The starting design was an antibody Fv modelled against the helices of small ribosomal subunit protein bS20 from Actinomycetes, with its heavy-chain CDR3 supplying much of the contact. Nothing was assayed: the structures and all effects on binding were a model's predictions.

The target sequence was: MANIKSQQKRNKTNERARLRNKSVKSSLRTAVRAFREAAHAGDKEKAAELLVSTNRKLDKAASKGVIHKNQAANKKSALAQALNKL

The starting Fv was: VH: EVQLQQSGPGLVKPSQTLSLTCAISGDSVSSSLSRWNWIRQSPSRGLEWLGRTYYVKKWRNDYAVSVKSRITINPDTSKNQFSLQLNSVTPEDTAVYYCARELVIFEGDTLVFRMDVWGQGTMVTVSS VL: QAVVTQPASVSGSPGQSITISCTGTSSDVGIFDDVSWYQQHPGKAPKLIIYEGSKRPSGISYRFSGSKSGNTASLTISGLQAEDEANYYCSSRDGPISFGGGTKVTVL

Here is the predicted structure of the unmutated complex.
């Protein structure tokens, strides 16, 4: 009885973590896409606003362990370089 | 493969409107990867970017500050062309005018701009 | 006022290497992020030979190389040939597109 309930709780916790990570990654992809669209259009003011919010999301995802801190740092650098070309 | 063919009159009187057309083959004026630019060249000012038109979700224009009050650049999707209109010309507008494609793509994470295809040029003289 | 400056002329003998500089003139613009180089023969349109500071479009000879350091971009033409005699322009995209004044290359 106790072992079955303990495993069921652990399974439910693992599923919640999986769904949260999927949601965070989806939010990141949406933010990066919005930045790329603004940059592609040459809208540097909009791209700059989106860079700030996207960088915040990248840092939060790294702090939650959803992505590696090196991945977050590399993406932030790439987006900043793209903005500087506008 | 991509080619730009310019047309338009080479003589314009002061105070009139300069009009040029650039016909596109091998690409679409509405391609989201391409921006369609006008540049002019004179001995006194050298190469000078005038502006561009492009389509990303909607039609957009960017114009150089020096000509912003007088310039219009329009696409024509049915003819696959884009045009330059410059109002109220003076002799200082005498130049060779070029259209050019600027390819805008991400190479990996790097946003790259290449003005890689140019029209043949049109000499425009503004004189009485 | 020009955002970038180039020397008015550079000359070299066949087989030599020459270098053309392109320097930003604004103290509040310290780094080129997207420098391009164009070759223009008399009566012809400019032709893109270098983009992104150092990349060559397809069909451009390896004799053309680009580099940048701080506020200066450089175009080097190695193995100089008579057909290289032309005007060369740099451009930057730190804000609006601006072109240098051009450098006439003479092959002696």
């Amino acid at each position: 009885m106790a072992n079955i309930k303990s495993q069921q709780k652990r399974n439910k916790t693992n599923e919640r973590a999986r769904l949260r990570n999927k949601s965070v990654k989806s939010s990141l992809r949406t933010a990066v896409r919005a930045f790329r669209e603004a940059a592609h259009a040459g809208d540097k003011e909009k791209a700059a606003e989106l860079l700030v919010s996207t960088n915040r999301k990248l840092d939060k995802a790294a702090s939650k362990g959803v992505i590696h801190k090196n991945q977050a740092a590399n993406k932030k650098s790439a987006l900043a370089q793209a903005l500087n070309k506008l | 493969e991509v080619q730009l063919q310019q047309s338009g009159p080479g003589l314009v009187k002061p105070s009139q409107t300069l009009s040029l057309t650039c016909a596109i083959s091998g690409d679409s004026v509405s391609s989201s990867l391409s921006r369609w630019n006008w540049i002019r060249q004179s001995p006194s000012r050298g190469l000078e970017w005038l502006g561009r038109t492009y389509y990303v979700k909607k039609w957009r224009n960017d114009y150089a500050v020096s000509v912003k009050s007088r310039i219009t650049i329009n696409p024509d999707t049915s003819k696959n062309q884009f045009s330059l209109q410059l109002n109220s010309v003076t002799p200082e507008d005498t130049a060779v005018y070029y259209c050019a494609r600027e390819l805008v793509i991400f190479e990996g994470d790097t946003l790259v701009f290449r003005m890689d295809v140019w029209g043949q040029g049109t000499m425009v003289t503004v004189s009485s | 006022q020009a955002v970038v400056t180039q020397p008015a002329s550079v000359s070299g003998s066949p087989g030599q290497s020459i270098t053309i500089s392109c320097t930003g003139t604004s103290s509040d613009v310290g780094i080129f992020d997207d420098v391009s180089w164009y070759q223009q023969h008399p009566g012809k349109a400019p032709k893109l030979i270098i983009y992104e500071g150092s990349k060559r479009p397809s069909g451009i000879s390896y004799r053309f190389s680009g580099s940048k350091s701080g506020n200066t971009a450089s175009l080097t033409i190695s193995g100089l040939q008579a057909e290289d005699e032309a005007n060369y322009y740099c451009s930057s995209r730190d804000g609006p597109i601006s072109f240098g004044g051009g450098t006439k290359v003479t092959v002696l």

Numbering runs sequentially along each chain rather than by an antibody scheme. Binder residues are marked heavy or light, and the rest are the target's.

In CDR-H3, heavy Phe106 lay against target Arg36 and Ala82, and heavy Asp109 formed salt bridges with Arg36 and Lys75. Target His40 met heavy Leu33 and the backbone of heavy Val104, while Ala41 touched heavy Val56. Both chains gathered around target Lys85: heavy Leu111 made a backbone hydrogen bond to it, heavy Phe113 and light Asp34 rested against it, and light Glu52 paired with its charge.

In the first trial, heavy p.Leu111Ile, predicted affinity for the target decreased. Besides its backbone bond, the leucine had nestled against target Ala82 and Leu86. With isoleucine, the binder could not be placed reliably. Moving the branch next to the backbone may have spoiled the fit, even at the same size and hydrophobicity.

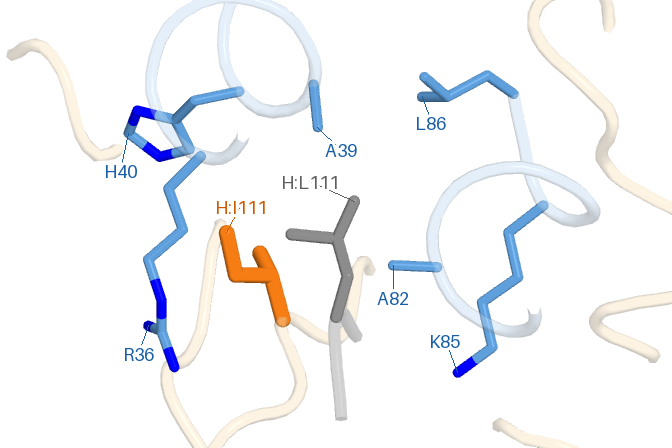
Heavy p.Leu111Ile is overlaid on the earlier pose, with the old side chain gray, the new one orange, and target residues including Ala82, Lys85 and Leu86 blue. Each close-up shows one of several predicted models, with close polar atoms joined by dashes; the discussion ignores those that don't recur across predictions.

Light p.Arg93Thr, within CDR-L3, had a neutral influence on predicted binding. The arginine had only grazed target Lys85, and the threonine, in a different pose, only grazed Arg36. Neither side chain seemed to contribute much here, and the starting sequence remained the working design.

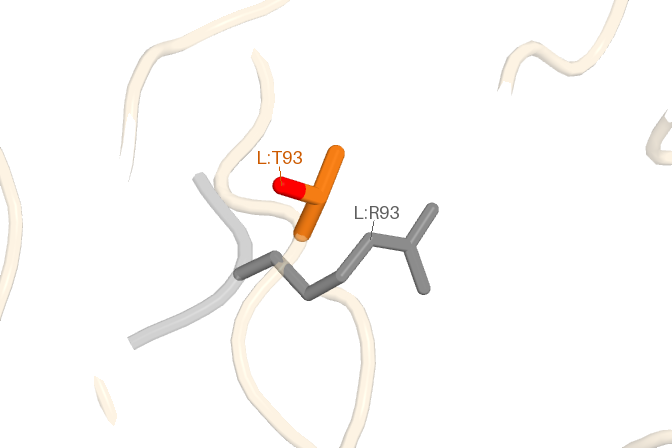
Light p.Arg93Thr is shown with the old binder superimposed on the new pose and no target residue close enough to draw.

For heavy p.Arg60Tyr, in CDR-H2, the computed strength of binding shrank. The arginine had made no lasting contact with the target, and the tyrosine variant had no dependable pose, so the contacts did not explain the loss. The arginine stayed.

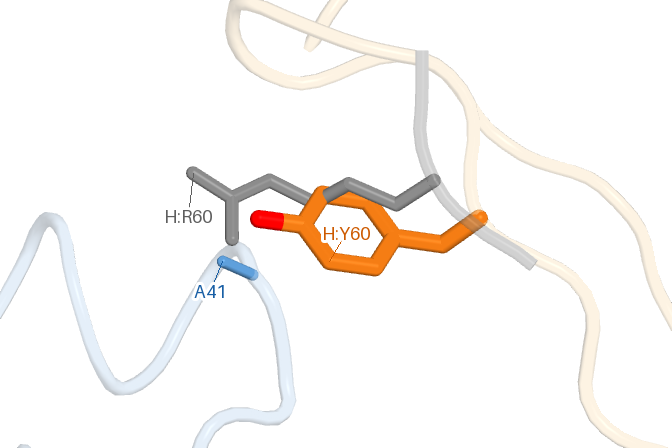
Heavy p.Arg60Tyr is shown near target Ala41.

With heavy p.Leu111Phe, modelled affinity fell. An aromatic ring replaced the leucine beside target Ala82 and Leu86, and the binder's placement became uncertain. Since isoleucine had also lost ground, this spot seemed to need leucine's particular shape, with hydrophobicity alone being insufficient.

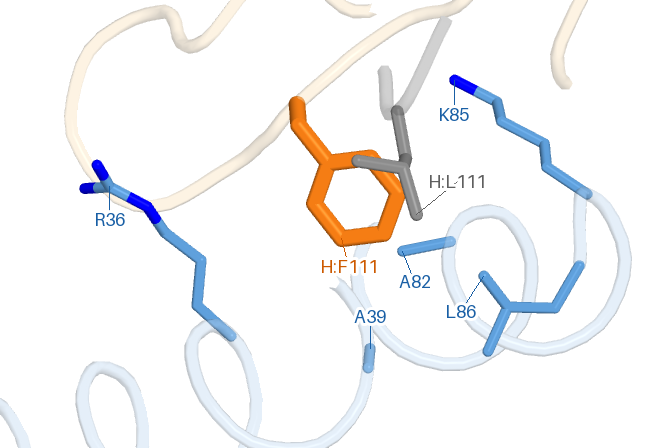
Heavy p.Leu111Phe is shown among target Arg36, Ala39, Ala82, Lys85 and Leu86.

Heavy p.Gly108Asp, within CDR-H3, was predicted to disfavor binding. The glycine had brushed target Arg36, so an acid might have found a partner there, but no trustworthy pose emerged. Perhaps the loop needed glycine's backbone freedom, or tolerated no more negative charge between heavy Glu107 and heavy Asp109.

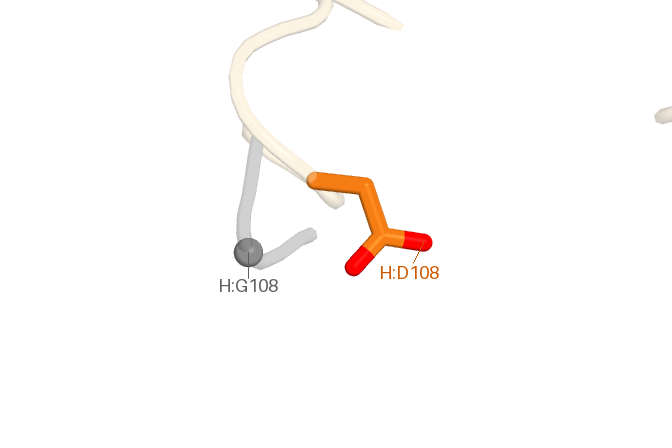
Heavy p.Gly108Asp is overlaid on the earlier pose, with no target residue within drawing range.

For light p.Ile31His, the predicted strength of binding grew. This mutation exchanged a hydrophobic side chain in CDR-L1 for a polar ring, yet neither residue held a steady contact with the target. The contacts left the gain unexplained, although an indirect effect on the loop was possible. The histidine entered the working design.

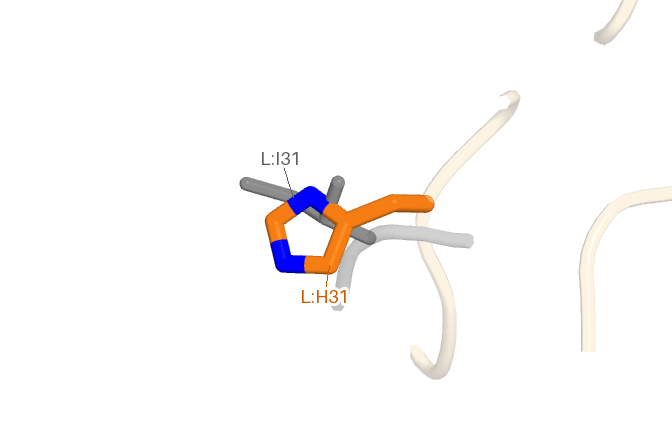
Light p.Ile31His is shown with no target residue near enough to appear.

The heavy p.Val56Tyr variant's computed affinity increased. In the working design, this CDR-H2 valine had come to lie against target Gly42 and Asp43. Tyrosine instead rested on His40 and Ala41 and hydrogen-bonded to Glu37, suggesting that a broad ring with a polar tip suited this end of the helix.

The pose shifted too. The backbone of heavy Ser32 bonded to target His40, while heavy Arg35 and heavy Tyr54 bonded to the backbones of His40 and Ala41, respectively. In exchange, heavy Leu33 left His40, and heavy Lys57 lost its packing and salt bridge with Asp43. The tyrosine was carried forward.

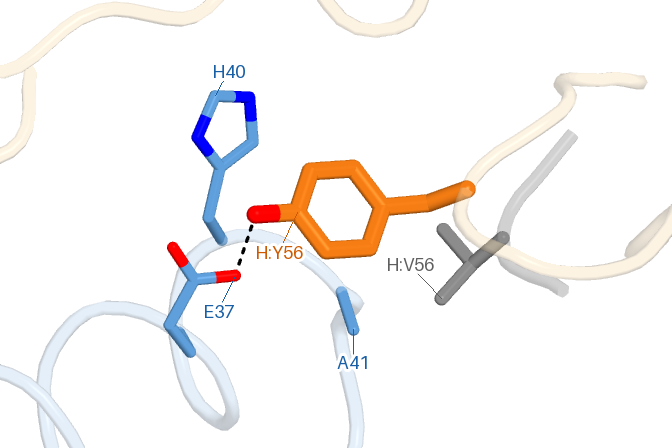
Heavy p.Val56Tyr is shown with target Glu37, His40 and Ala41, the old binder superimposed on the new pose.

Heavy p.Phe106Gly, within CDR-H3, strongly disfavored binding in the model. The phenylalanine had leaned on target Arg36, and without it no reliable pose was found. Aromatic rings pack well against arginine's long chain and flat charged end, so glycine probably removed an important surface, and it may also have loosened the loop.

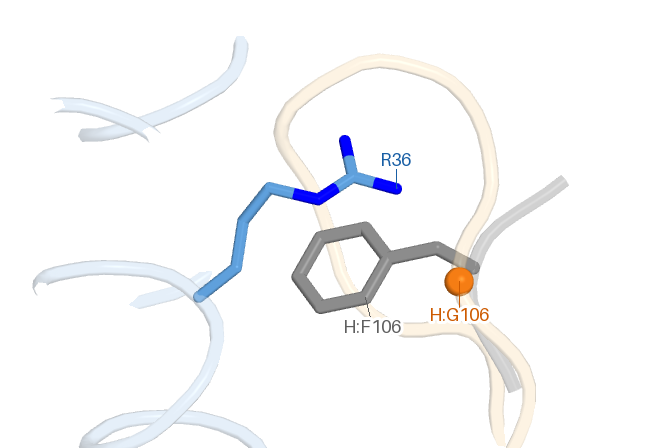
Heavy p.Phe106Gly is overlaid on the earlier pose beside target Arg36.

For heavy p.Tyr56Asp, the expected strength of binding shrank sharply. Aspartate still touched target Ala41 and hydrogen-bonded to His40, but the bond to Glu37 was gone. Heavy Tyr54 lost its bond to Ala41, and light Arg93 and light Gly95 lost contacts they had by then made with Lys85, although heavy Phe106 gained Ala82. A short acid probably covered too little surface and sat poorly near the negative Glu37.

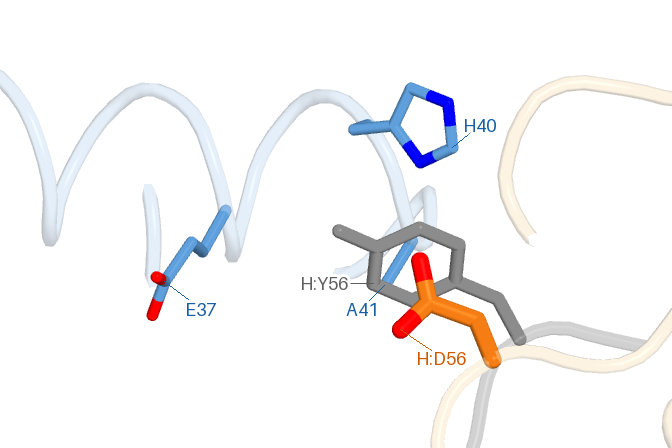
Heavy p.Tyr56Asp is shown beside target Glu37, His40 and Ala41.

With heavy p.Arg60Ala, predicted affinity was maintained. The arginine now touched target Ala41; alanine gave up that contact, and heavy Leu111 lost its packing against Ala39. The long, charged side chain thus appeared dispensable, though the earlier tyrosine result suggested that not every replacement would fit. The mutation was not adopted.

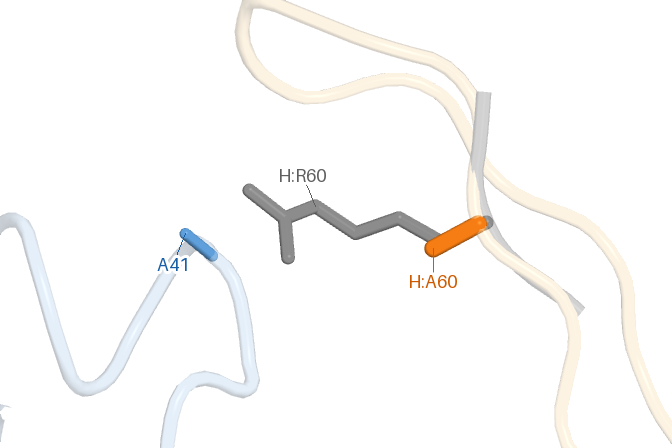
Heavy p.Arg60Ala is shown next to target Ala41.

Light p.Asp94Ala, within CDR-L3, neither favored nor disfavored modelled binding. Both residues merely skimmed target Asn84, Lys85 and Leu86, while elsewhere heavy Tyr54 gained packing against Ala41. The carboxylate had no salt bridge at this stage, which may be why removing it cost nothing evident. The working design kept its aspartate.

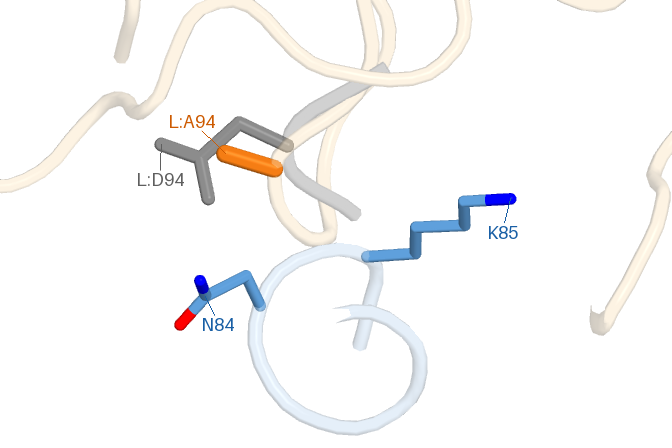
Light p.Asp94Ala is shown with target Asn84 and Lys85.

For heavy p.Ser32His, in CDR-H1, computed binding strength dropped steeply. The backbone hydrogen bond to target His40 survived, so the local contact did not account for the loss. Farther away, heavy Tyr56 gained packing against Glu37 and heavy Asp109 against Ala78, but light Arg93 and light Gly95 both let go of Lys85. The larger side chain may have disturbed how the whole Fv was seated.

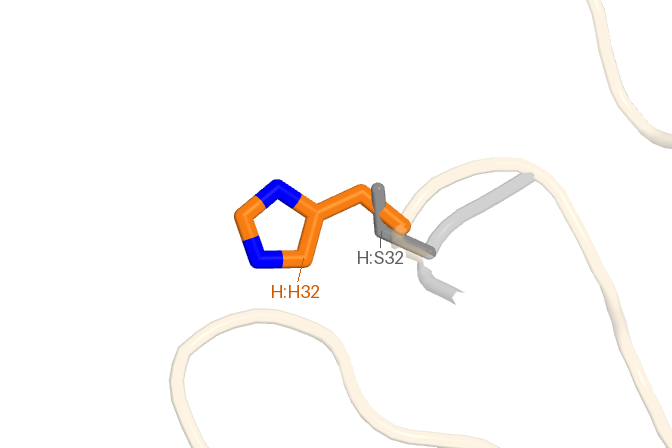
Heavy p.Ser32His is shown with no target residue close enough to draw.

The light p.Gly95Asp variant's predicted affinity decreased. This CDR-L3 glycine had shared a backbone-to-backbone hydrogen bond with target Lys85, whereas aspartate made no stable contact. Heavy Tyr56 also came off His40. New contacts, from heavy Phe106 to Ala82, heavy Asp109 to Ala78 and light Arg93 to the Lys85 backbone, evidently did not compensate. Glycine probably allowed a close approach that a side chain hindered.

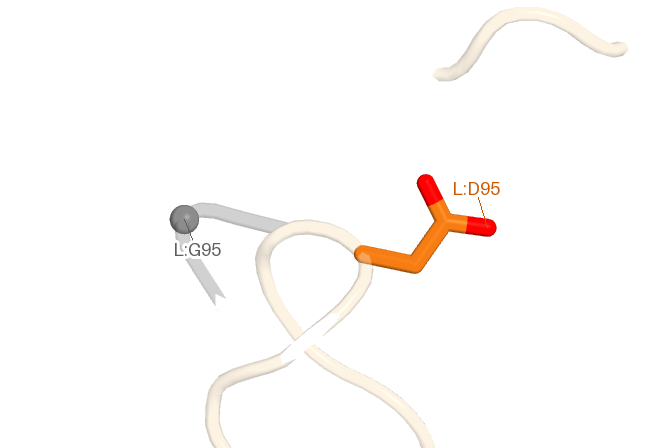
Light p.Gly95Asp is shown with the old binder superimposed on the new pose and no target residue in drawing range.

Heavy p.Phe106Trp, within CDR-H3, was predicted to favor binding. Where phenylalanine had rested on target Arg36 alone in the working design, the larger indole reached both Arg36 and Ala82. Heavy Tyr54 gained packing against Ala41, and light Asp94 formed a salt bridge with Lys44, while heavy Val104 lost its backbone bond to His40 and heavy Asp109 its packing against Lys75. Together with the glycine result, this suggested that the site rewarded a broad aromatic surface spanning the helices. Tryptophan joined the working design.

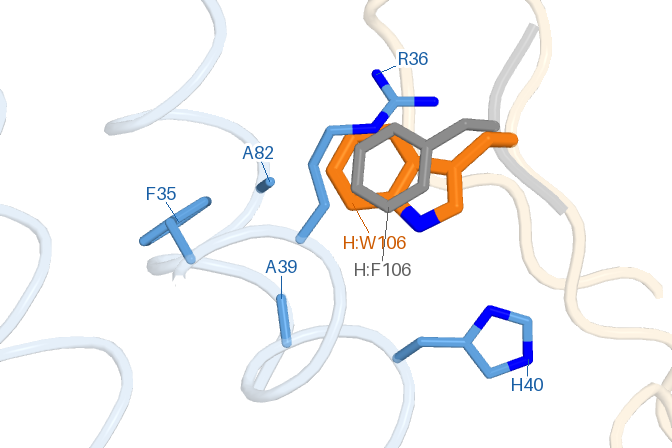
Heavy p.Phe106Trp is shown among target Phe35, Arg36, Ala39, His40 and Ala82.

For light p.Asp94Pro, the modelled strength of binding persisted. Proline traded the salt bridge with target Lys44 for packing against Lys85 and Leu86. Heavy Val104 recovered its backbone bond to His40, while light Arg93 and light Gly95 lost their hold on Lys85. The gains and losses appeared to cancel, and the mutation was left out.

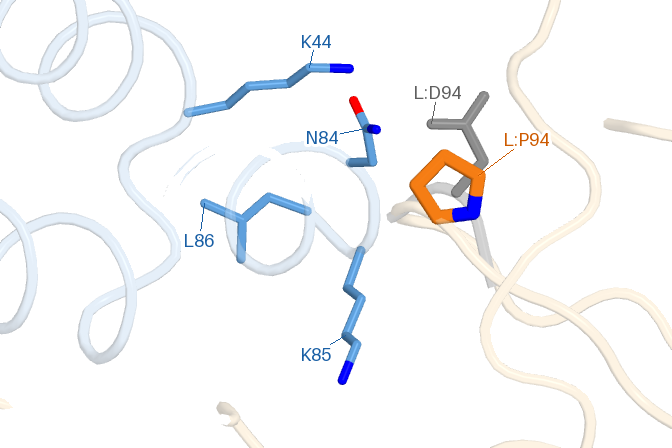
Light p.Asp94Pro is shown with target Lys44, Asn84, Lys85 and Leu86.

With heavy p.Tyr54Asn, in CDR-H2, computed affinity stayed about level. Asparagine preserved the hydrogen bond to the backbone of target Ala41 but not the ring's packing. Heavy Tyr56 gained packing against Glu37, and heavy Arg60 against Gly42 and Asp43, while the links from heavy Arg35 to His40 and light Asp94 to Lys44 disappeared. Hydrogen bonding may have mattered more here than the ring. The tyrosine was retained.

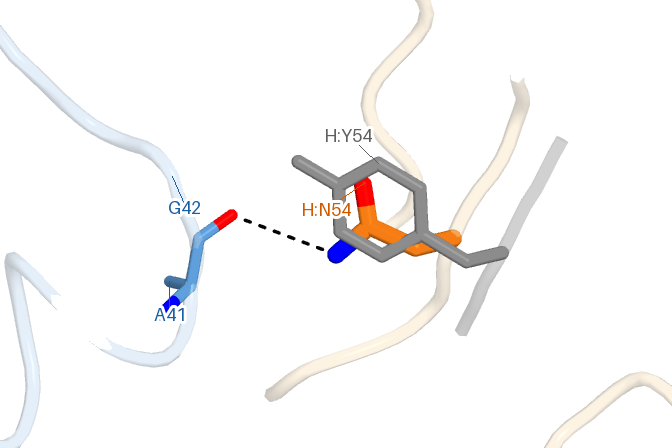
Heavy p.Tyr54Asn is shown beside target Ala41 and Gly42.

The best design overall carried light p.Ile31His, heavy p.Val56Tyr and heavy p.Phe106Trp. It was predicted to bind far better than the start, and its interface was modelled with confidence.

Its sequence was: VH: EVQLQQSGPGLVKPSQTLSLTCAISGDSVSSSLSRWNWIRQSPSRGLEWLGRTYYYKKWRNDYAVSVKSRITINPDTSKNQFSLQLNSVTPEDTAVYYCARELVIWEGDTLVFRMDVWGQGTMVTVSS VL: QAVVTQPASVSGSPGQSITISCTGTSSDVGHFDDVSWYQQHPGKAPKLIIYEGSKRPSGISYRFSGSKSGNTASLTISGLQAEDEANYYCSSRDGPISFGGGTKVTVL

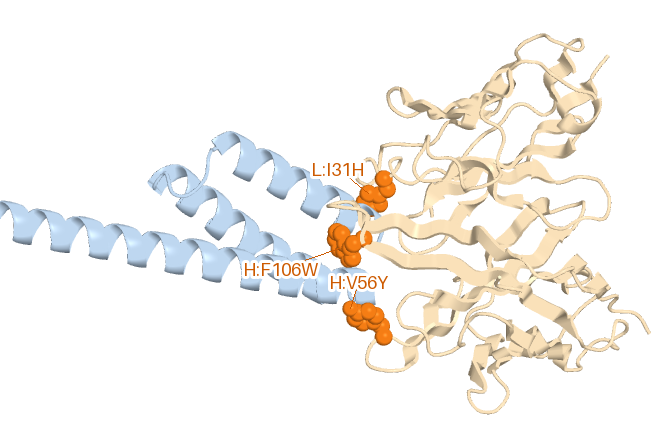
The whole final complex is shown with the target pale blue, the binder pale orange, and the side chains that differ from the start as orange spheres.

What the predictions favored against this target was, above all, well-placed aromatic surface: tryptophan at heavy 106 across target Arg36 and Ala82, and tyrosine at heavy 56 over His40 and Ala41, with a hydrogen bond to Glu37. Heavy 111 did best as leucine, and light 31 did better as histidine for reasons the contacts did not reveal.

Polar contacts surrounded that packing. Heavy Ser32, heavy Arg35 and heavy Tyr54 hydrogen-bonded to the helix end at target His40 and Ala41. Heavy Asp109 paired with Arg36 and Lys75, heavy Lys57 with Glu37, and light Glu52 with Lys85, although no trial mutated those salt-bridging residues. Glycines at heavy 108 and light 95 brought the binder's backbone up to Arg36 and Lys85, respectively.

The predictions tolerated asparagine at heavy 54, alanine at heavy 60, alanine or proline at light 94 and, in the starting design, threonine at light 93. They argued against aspartate at either glycine, isoleucine or phenylalanine at heavy 111, and tyrosine at heavy 60. They argued most strongly against stripping the ring from heavy 106, placing aspartate at heavy 56, or enlarging heavy Ser32 to histidine.